# Shaping a minibinder for a Herpetosiphon flavodoxin domain

A tryptophan sits in a loop just beyond a leucine-rich helix, offering its broad indole ring to anything that docks there. It belongs to our target, a flavodoxin domain-containing protein from Herpetosiphon, and we follow a 64-residue minibinder as it is modified against this site. All structures and outcomes here are computed rather than measured, and each shift in binding reflects a model's assessment of the predicted interface.

Target sequence: MTNPTILVTYASRGGSTIGVAETIANVLTAQGLNVELVPMHQVRDLNRYQAVVAGSAIHKNRWLPEALAFVKQHQTVLQTKPFAAFLTCLALAMTKQPAKTSAEVDEWLQPVRNLVQPQSEGMFAGVLDLSRISVGYRLLFRGAMLVRRWREGDYRNWPAIEAWAAGLPKQLAM

Starting binder: SEVDKEMERINKEYQSAAAQLAAMERTGAKRGPSGLTKAELLELMIKLATKFADLLEKNGSSFI

A model of the two together, with the target as the first chain:
Amino acid sequence: MTNPTILVTYASRGGSTIGVAETIANVLTAQGLNVELVPMHQVRDLNRYQAVVAGSAIHKNRWLPEALAFVKQHQTVLQTKPFAAFLTCLALAMTKQPAKTSAEVDEWLQPVRNLVQPQSEGMFAGVLDLSRISVGYRLLFRGAMLVRRWREGDYRNWPAIEAWAAGLPKQLAM
Amino acid sequence: SEVDKEMERINKEYQSAAAQLAAMERTGAKRGPSGLTKAELLELMIKLATKFADLLEKNGSSFI
């Protein structure tokens, strides 16, 4: 008899989402759950997981294309299981109007909801790192940073991420 | 996408303005090839950087 296993899965191009997914997995493991942390492109079969937590970096006001493709590919199975979704985005790191920005970012999960409605949703800031920007855009990006007074840094709110993860067993009826 | 095209247009104009300023600094010219003064080019760069920042905020995160 195997213990129920929870999948924590992610798509990231810049690496900031990986750390969020790791933290979620660590919190759930500390609560006594069996957790597998797997990048989306390595996931083969969802049937053996009793719940799924999936997240993606935001690119052009939506999850990465590969993350949406993952939900679409596994849509039928995901609809039968407890499902939570999260995002990481730069807009939450840079905003001076958190309530307004959060409302806008919330709409960016709509493509996921259209495929499979999550029981819980997390919206988290990411990392602002110029080395992750296309070389040809760096001068303009520096100009934007001067105008907006944005600074490079890690804007991930680890206490908020940990609190969301700690609430998942109840929200997913695990 | 339309956002990618707009960002590319903004970037090209920004790069051009920056290049004109650099050339004017070397030559002492009062106006660049576009006919703009240094002050006018800086104002244009601020406007372009502001439009770009607005697009970043509206569209979320990273570009390639």

The binder meets the target with two helices and a C-terminal loop, or tail. Helix 1 lies against the target's Gly136, Tyr137, Leu139 and Leu140, while helix 2 reaches Phe141, Val147, Arg148 and Trp150. Salt bridges join the binder's Asp4 to the target's Lys60, and the binder's Asp54 and Glu57 to Arg148. Each variant is built on, and compared with, the best design so far, which we call the template.

## I64Q

The predicted binding call for I64Q is no change. At the tip of the binder's tail, Ile64 only grazes the target's Arg13 and His59. Glutamine brushes a slightly different set of residues, including Arg13 and Arg132, without settling on any. With so little contact, swapping a hydrocarbon for an amide probably has little at stake. The starting design remains the template.

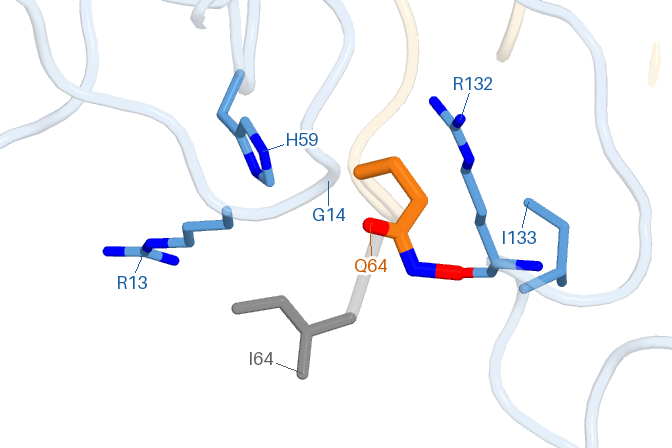
I64Q near the target's Arg13, His59 and Arg132, with the old binder laid onto the new pose, the old side chain in gray, the new one in orange and target residues in blue. Only one of the repeated predictions is pictured each time, with dashes for its possible hydrogen bonds; some don't hold up in repeat predictions, and the text doesn't count them.

## S1R + A49F + F52P

Introducing S1R + A49F + F52P is predicted to lower binding sharply. The binder's N-terminal Ser1 hardly reaches the target, but the other positions are on the contact face of helix 2. Ala49 rests on the target's Gly143 and Val147, and Phe52 on Tyr137, Leu140 and Phe141.

The model cannot place this variant with confidence, so there are no new contacts to read. Proline is a natural suspect, since it removes an aromatic ring and interrupts helical hydrogen bonding, but the changes are not tested separately. All are dropped.

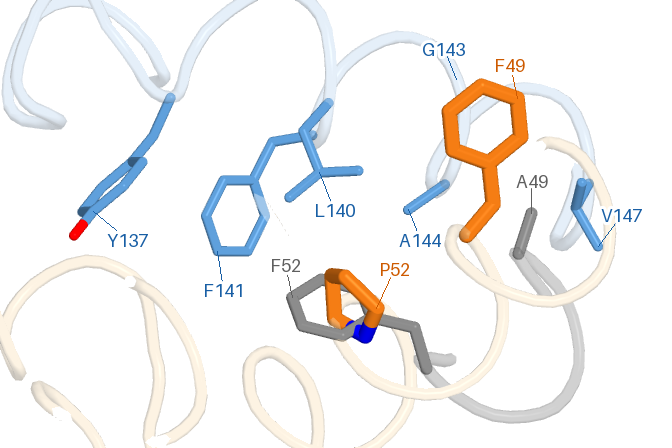
A49F and F52P with the target's Tyr137, Leu140, Phe141, Gly143 and Val147.

## A19S

For A19S, the predicted effect on binding is neutral. Neither alanine nor serine makes lasting contact with the target from this spot in helix 1, so the added hydroxyl has no partner across the interface. The template stands.

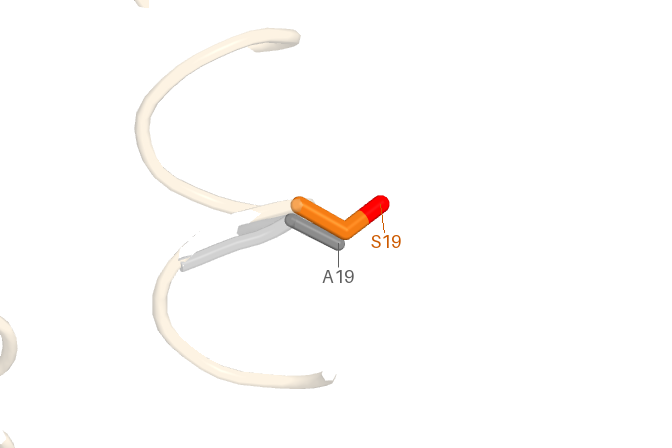
A19S, with no target residue close enough to be drawn.

## Y14W + E57H + I64S

The modelled call for Y14W + E57H + I64S is a large loss. In helix 1, tryptophan covers the target's Leu139 and Leu140 just as tyrosine does. In helix 2, His57 keeps contact with Trp150 and reaches Thr95, but Glu57's salt bridge to Arg148 is gone. At the tail's tip, Ser64 hydrogen-bonds to the backbone of the target's Thr88 and Leu90 and leans on Cys89.

Losing the charge pair could be costly, as could repositioning the tail, and this variant cannot distinguish the two. It is set aside.

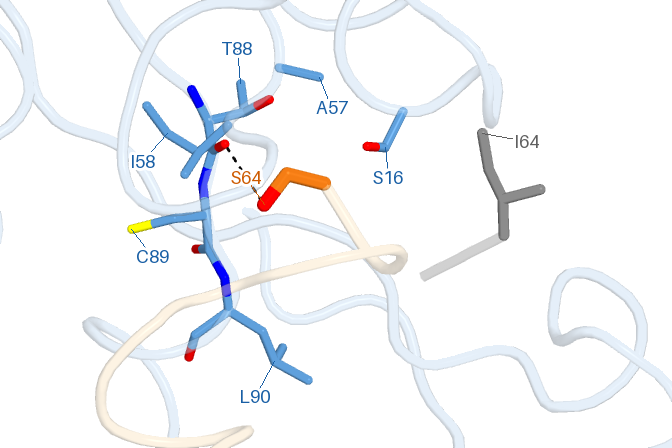
I64S beside the target's Thr88, Cys89 and Leu90, with the old binder laid onto the new pose.

## E8I + A49M + S62N

Introducing E8I + A49M + S62N is expected to leave binding intact. Ile8 in helix 1 and Asn62 in the tail lose the backbone hydrogen bonds their predecessors make with the target's Tyr137 and His59, respectively. Met49 in helix 2 lies on Gly143 and Val147 as alanine does, suggesting room for a longer, flexible side chain. Fresh contacts elsewhere, such as the binder's Ala53 against Ala144, may offset the missing bonds. We keep the template.

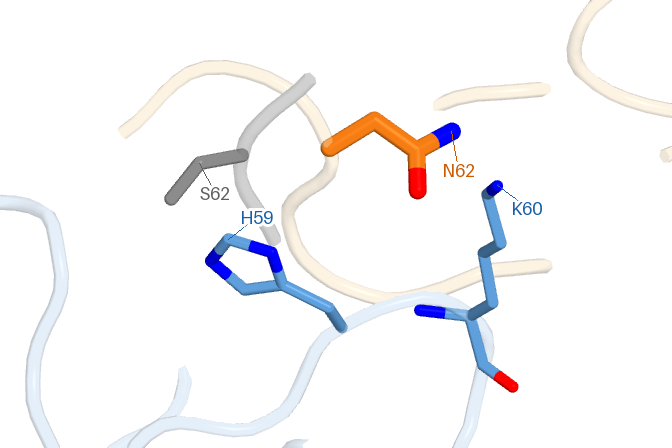
S62N next to the target's His59 and Lys60.

## S61F

The predicted effect of S61F is strongly favorable for binding. The binder's Ser61, in the tail, only skims the target's Ile58, His59 and Leu90. Phenylalanine instead settles against Leu90, Ala91, Met94 and Trp150, a nonpolar patch that a small, polar serine cannot cover.

The rest of the tail responds too: Ser62 hydrogen-bonds to the backbone of the target's Lys60, and Ile64 reaches Phe141. This change is made alone, so it earns the credit, most likely by burying hydrophobic surface and anchoring the loop. S61F becomes the template.

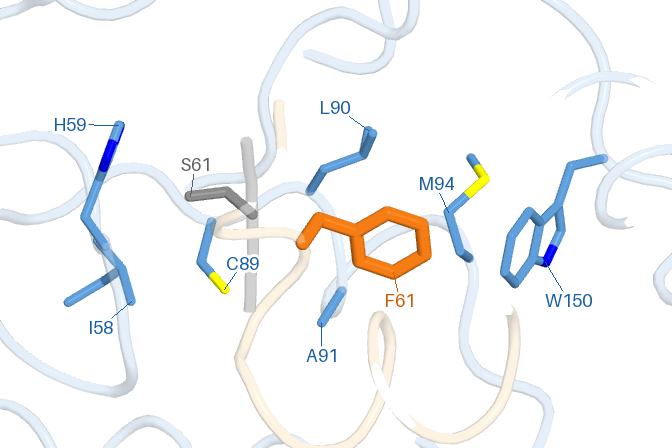
S61F among the target's Leu90, Ala91, Met94 and Trp150.

## K5R + G60H + I64N

The computed call for K5R + G60H + I64N is a loss. Position 5 in helix 1 stays clear of the target with either basic residue. In the tail, His60 goes well beyond glycine's light touch, pressing on the target's Ala91 and Trp108 and hydrogen-bonding to Glu104. Asn64, however, gives up isoleucine's hold on Leu90, Ile133 and Phe141.

The lost packing may matter, or the loop may need glycine's freedom to bend. Either way, histidine's new contacts do not rescue the combination, and it is discarded.

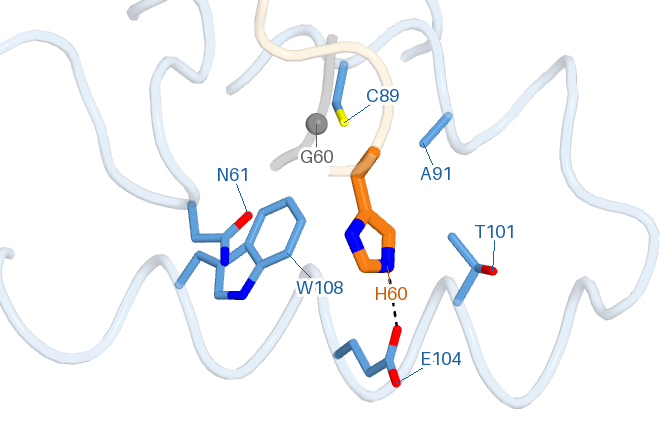
G60H with the target's Ala91, Glu104 and Trp108.

## F63Y

Introducing F63Y should, by the model, leave binding about where it is. In the binder's tail, Phe63 lies on the target's Ile133 and Tyr137, whereas tyrosine rests against Lys60. Its hydroxyl may prefer that more polar setting. Meanwhile the binder's Met7 picks up contact with Tyr137, perhaps compensating. The template keeps phenylalanine.

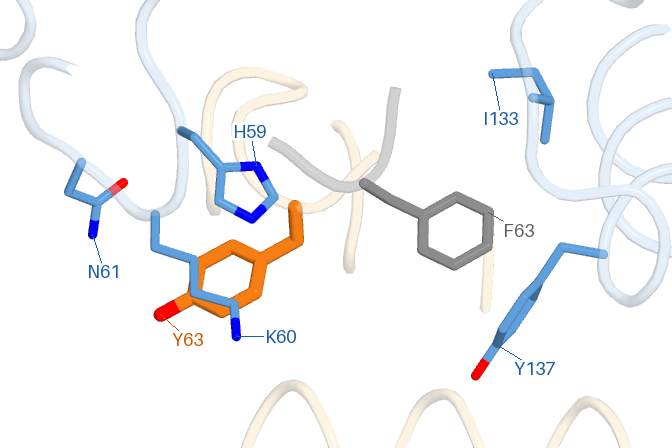
F63Y with the target's Lys60, Ile133 and Tyr137.

## A53S + D54E + I64V

Together, A53S + D54E + I64V have a neutral predicted effect. In helix 2, Ser53 preserves alanine's packing on the target's Arg148 and Trp150 and adds a hydrogen bond to the arginine. The longer Glu54 loses aspartate's salt bridge to that same residue, so an equal charge does not guarantee the same pairing. In the tail, Val64 slips off Leu90, Ile133 and Phe141. Gains and losses may be cancelling, and nothing is carried forward.

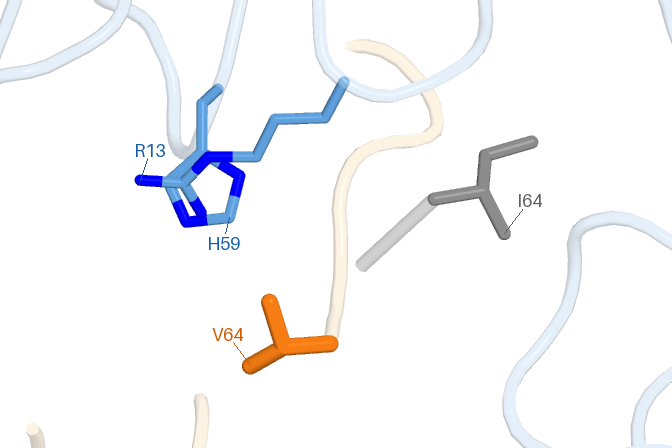
I64V near the target's Arg13 and His59, with the old binder laid onto the new pose.

## D4Y

The predicted binding call for D4Y is a loss. Near the start of helix 1, the binder's Asp4 forms a salt bridge with the target's Lys60. Uncharged tyrosine cannot replace it and finds no stable contact of its own, while the binder's Phe63 also comes away from Tyr137. The simplest reading is that this charge pair helps hold the edge of the interface. Asp4 stays.

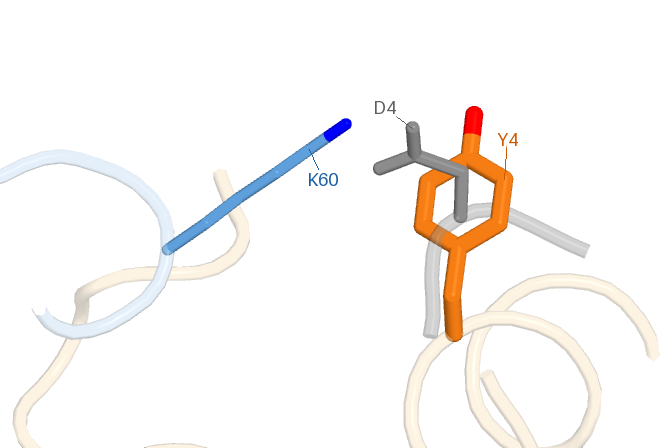
D4Y with the target's Lys60.

## M7I + F52W + N59Y

Introducing M7I + F52W + N59Y is predicted to leave binding intact. Ile7 in helix 1 sits more firmly on the target's Tyr137 than methionine does. In helix 2, Trp52 keeps phenylalanine's partners, Tyr137, Leu140 and Phe141, and extends to Ala144. Tyr59 lies against the target's Lys60 and Asn61, which asparagine only brushes.

Yet the binder's Glu8 and Phe63 both lose contacts with Tyr137, so the extra bulk seems to redistribute packing more than improve it. The template is unchanged.

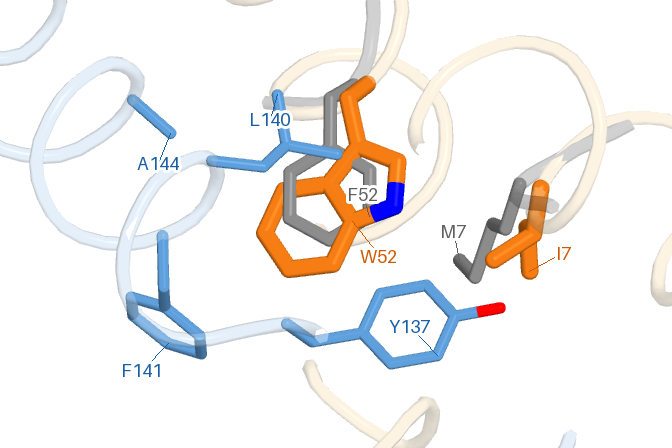
F52W and M7I with the target's Tyr137, Leu140, Phe141 and Ala144.

## E8A + F61I + I64Q

For E8A + F61I + I64Q, the modelled effect is favorable for binding. Ala8, a good helix former, retains the backbone hydrogen bond from helix 1 to the target's Tyr137. In the tail, Ile61 covers the same Leu90, Ala91, Met94 and Trp150 as phenylalanine, so that patch does not need an aromatic ring. Gln64 releases Leu90, Ile133 and Phe141.

The binder's Gly60 now makes a backbone-to-backbone hydrogen bond with Ala91, and its Asn59 rests on the target's Lys60. A more compact anchor may let the loop sit closer, although no single change can claim the gain. This variant becomes the template.

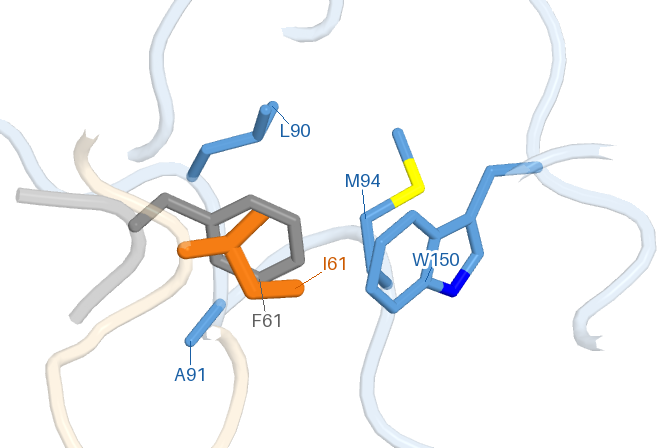
F61I against the target's Leu90, Ala91, Met94 and Trp150.

## I61F + F63H + Q64I

The computed call for I61F + F63H + Q64I is a loss. All of these changes are in the tail. Phe61 occupies the same patch as isoleucine, and Ile64 regains the target's Ile133 and Phe141. The more polar His63 abandons Ile133, Tyr137 and Phe141 for Lys60.

The backbone bond between the binder's Gly60 and Ala91 also disappears. That fits the idea of isoleucine seating the loop better, but His63 clouds the comparison. The template stands.

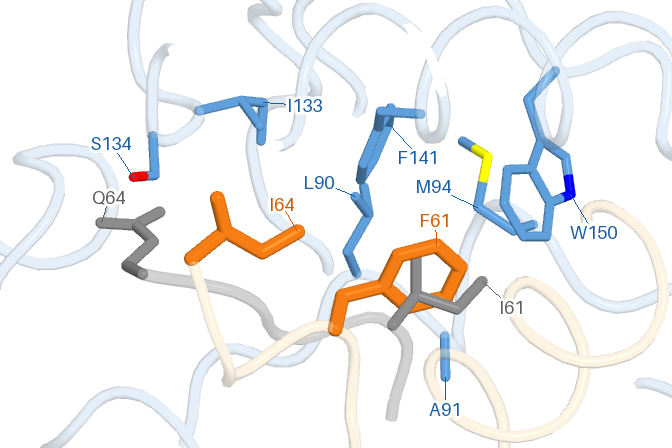
I61F and Q64I with the target's Leu90, Met94, Ile133, Phe141 and Trp150.

## M7F + A8Y + Q64M

Introducing M7F + A8Y + Q64M is expected to leave binding much the same. In helix 1, Phe7 and Tyr8 only graze the target's Tyr137, and both Ala8's backbone bond and the binder's Phe52 contact with that residue are lost. Met64 is as loosely engaged at the tail's tip as glutamine. Evidently, placing rings near a tyrosine does not ensure stacking. None of these changes is kept.

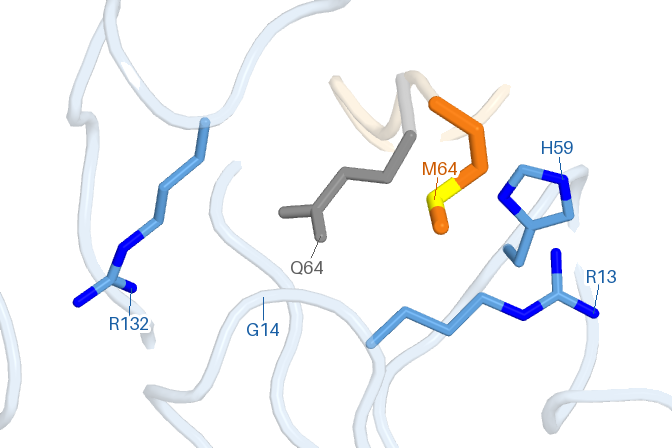
Q64M near the target's Arg13, His59 and Arg132.

## S62F

The predicted effect of S62F is neutral. This tail position trades serine's hydrogen bond to the backbone of the target's Lys60 for packing on Leu90, Ala91 and Trp150. The template's Ile61 already covers those residues, and the binder's Gly60 loses its bond to Ala91. A second hydrophobe here may simply cost as much as it brings. Ser62 stays.

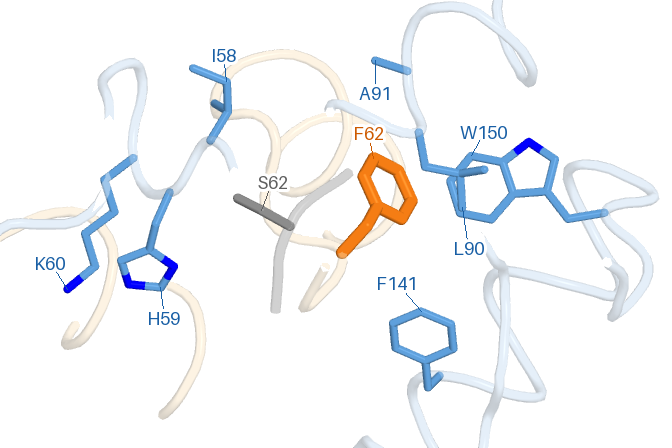
S62F with the target's Lys60, Leu90, Ala91 and Trp150.

## I46K

The modelled binding call for I46K is no change. Position 46 in helix 2 only skirts the target's Val147 with either side chain. At the rim of the interface, lysine's charge can presumably remain in water. The template keeps isoleucine.

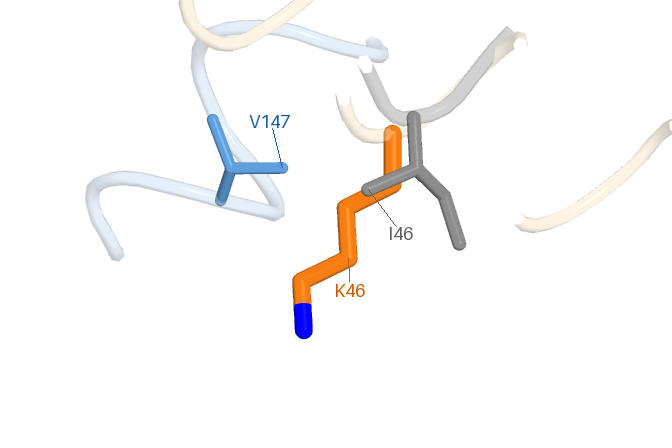
I46K beside the target's Val147.

## A53M

Introducing A53M is predicted to lower binding substantially. In helix 2, Ala53 tucks against the target's Ala144 and Arg148. Methionine keeps both and adds Trp150, but its neighbors suffer: the binder's Ala49 loses Gly143, Leu56 loses Trp150, and Glu57 no longer packs along Arg148.

The long side chain probably acts as a wedge that shifts the helix, which fits the earlier tolerance of a variant carrying a small serine here. A53M is dropped.

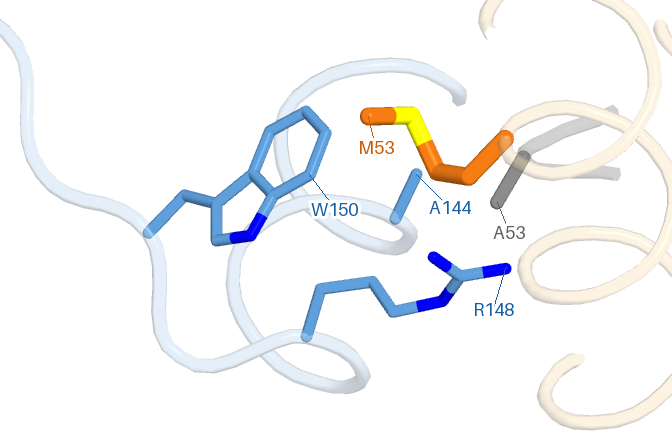
A53M with the target's Ala144, Arg148 and Trp150.

## The best design

The best design overall comes from S61F followed by E8A + F61I + I64Q, for a net E8A + S61I + I64Q. Its predicted binding is far better than that of the start, and the model is confident in its interface.

Final binder: SEVDKEMARINKEYQSAAAQLAAMERTGAKRGPSGLTKAELLELMIKLATKFADLLEKNGISFQ

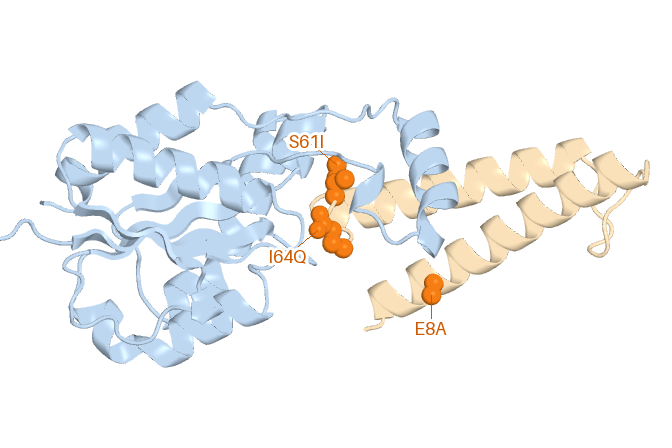
The final complex, with the target in pale blue, the binder in pale orange and the side chains that differ from the start as orange spheres.

## What this target wants

Above all, the predictions favor a hydrophobic side chain at binder position 61, covering the target's Leu90, Ala91, Met94 and Trp150. Phenylalanine serves, and the best design uses isoleucine, with Gly60 bonding to the target's backbone and Phe63 lying on Ile133, Tyr137 and Phe141.

On helix 2, they favor an aromatic residue at 52 and leucine at 56 against the surface around the target's Phe141, with a small side chain at 53. On helix 1, Ile10, Asn11 and Tyr14 cover the target's Leu140, while Asn11 and Gln15 hydrogen-bond to the backbone of Gly136, though none of these is tested alone.

Among the binder's acidic residues, Asp4 opposite the target's Lys60 has the clearest support, and Asp54 and Glu57 pair with Arg148. Positions 19 and 46 look permissive, and 64 need not pack at all. The predictions argue against bulk at 53, against removing the charge at 4 and, less directly, against proline in helix 2. Extra contacts are worth little in these models when they displace ones already in place.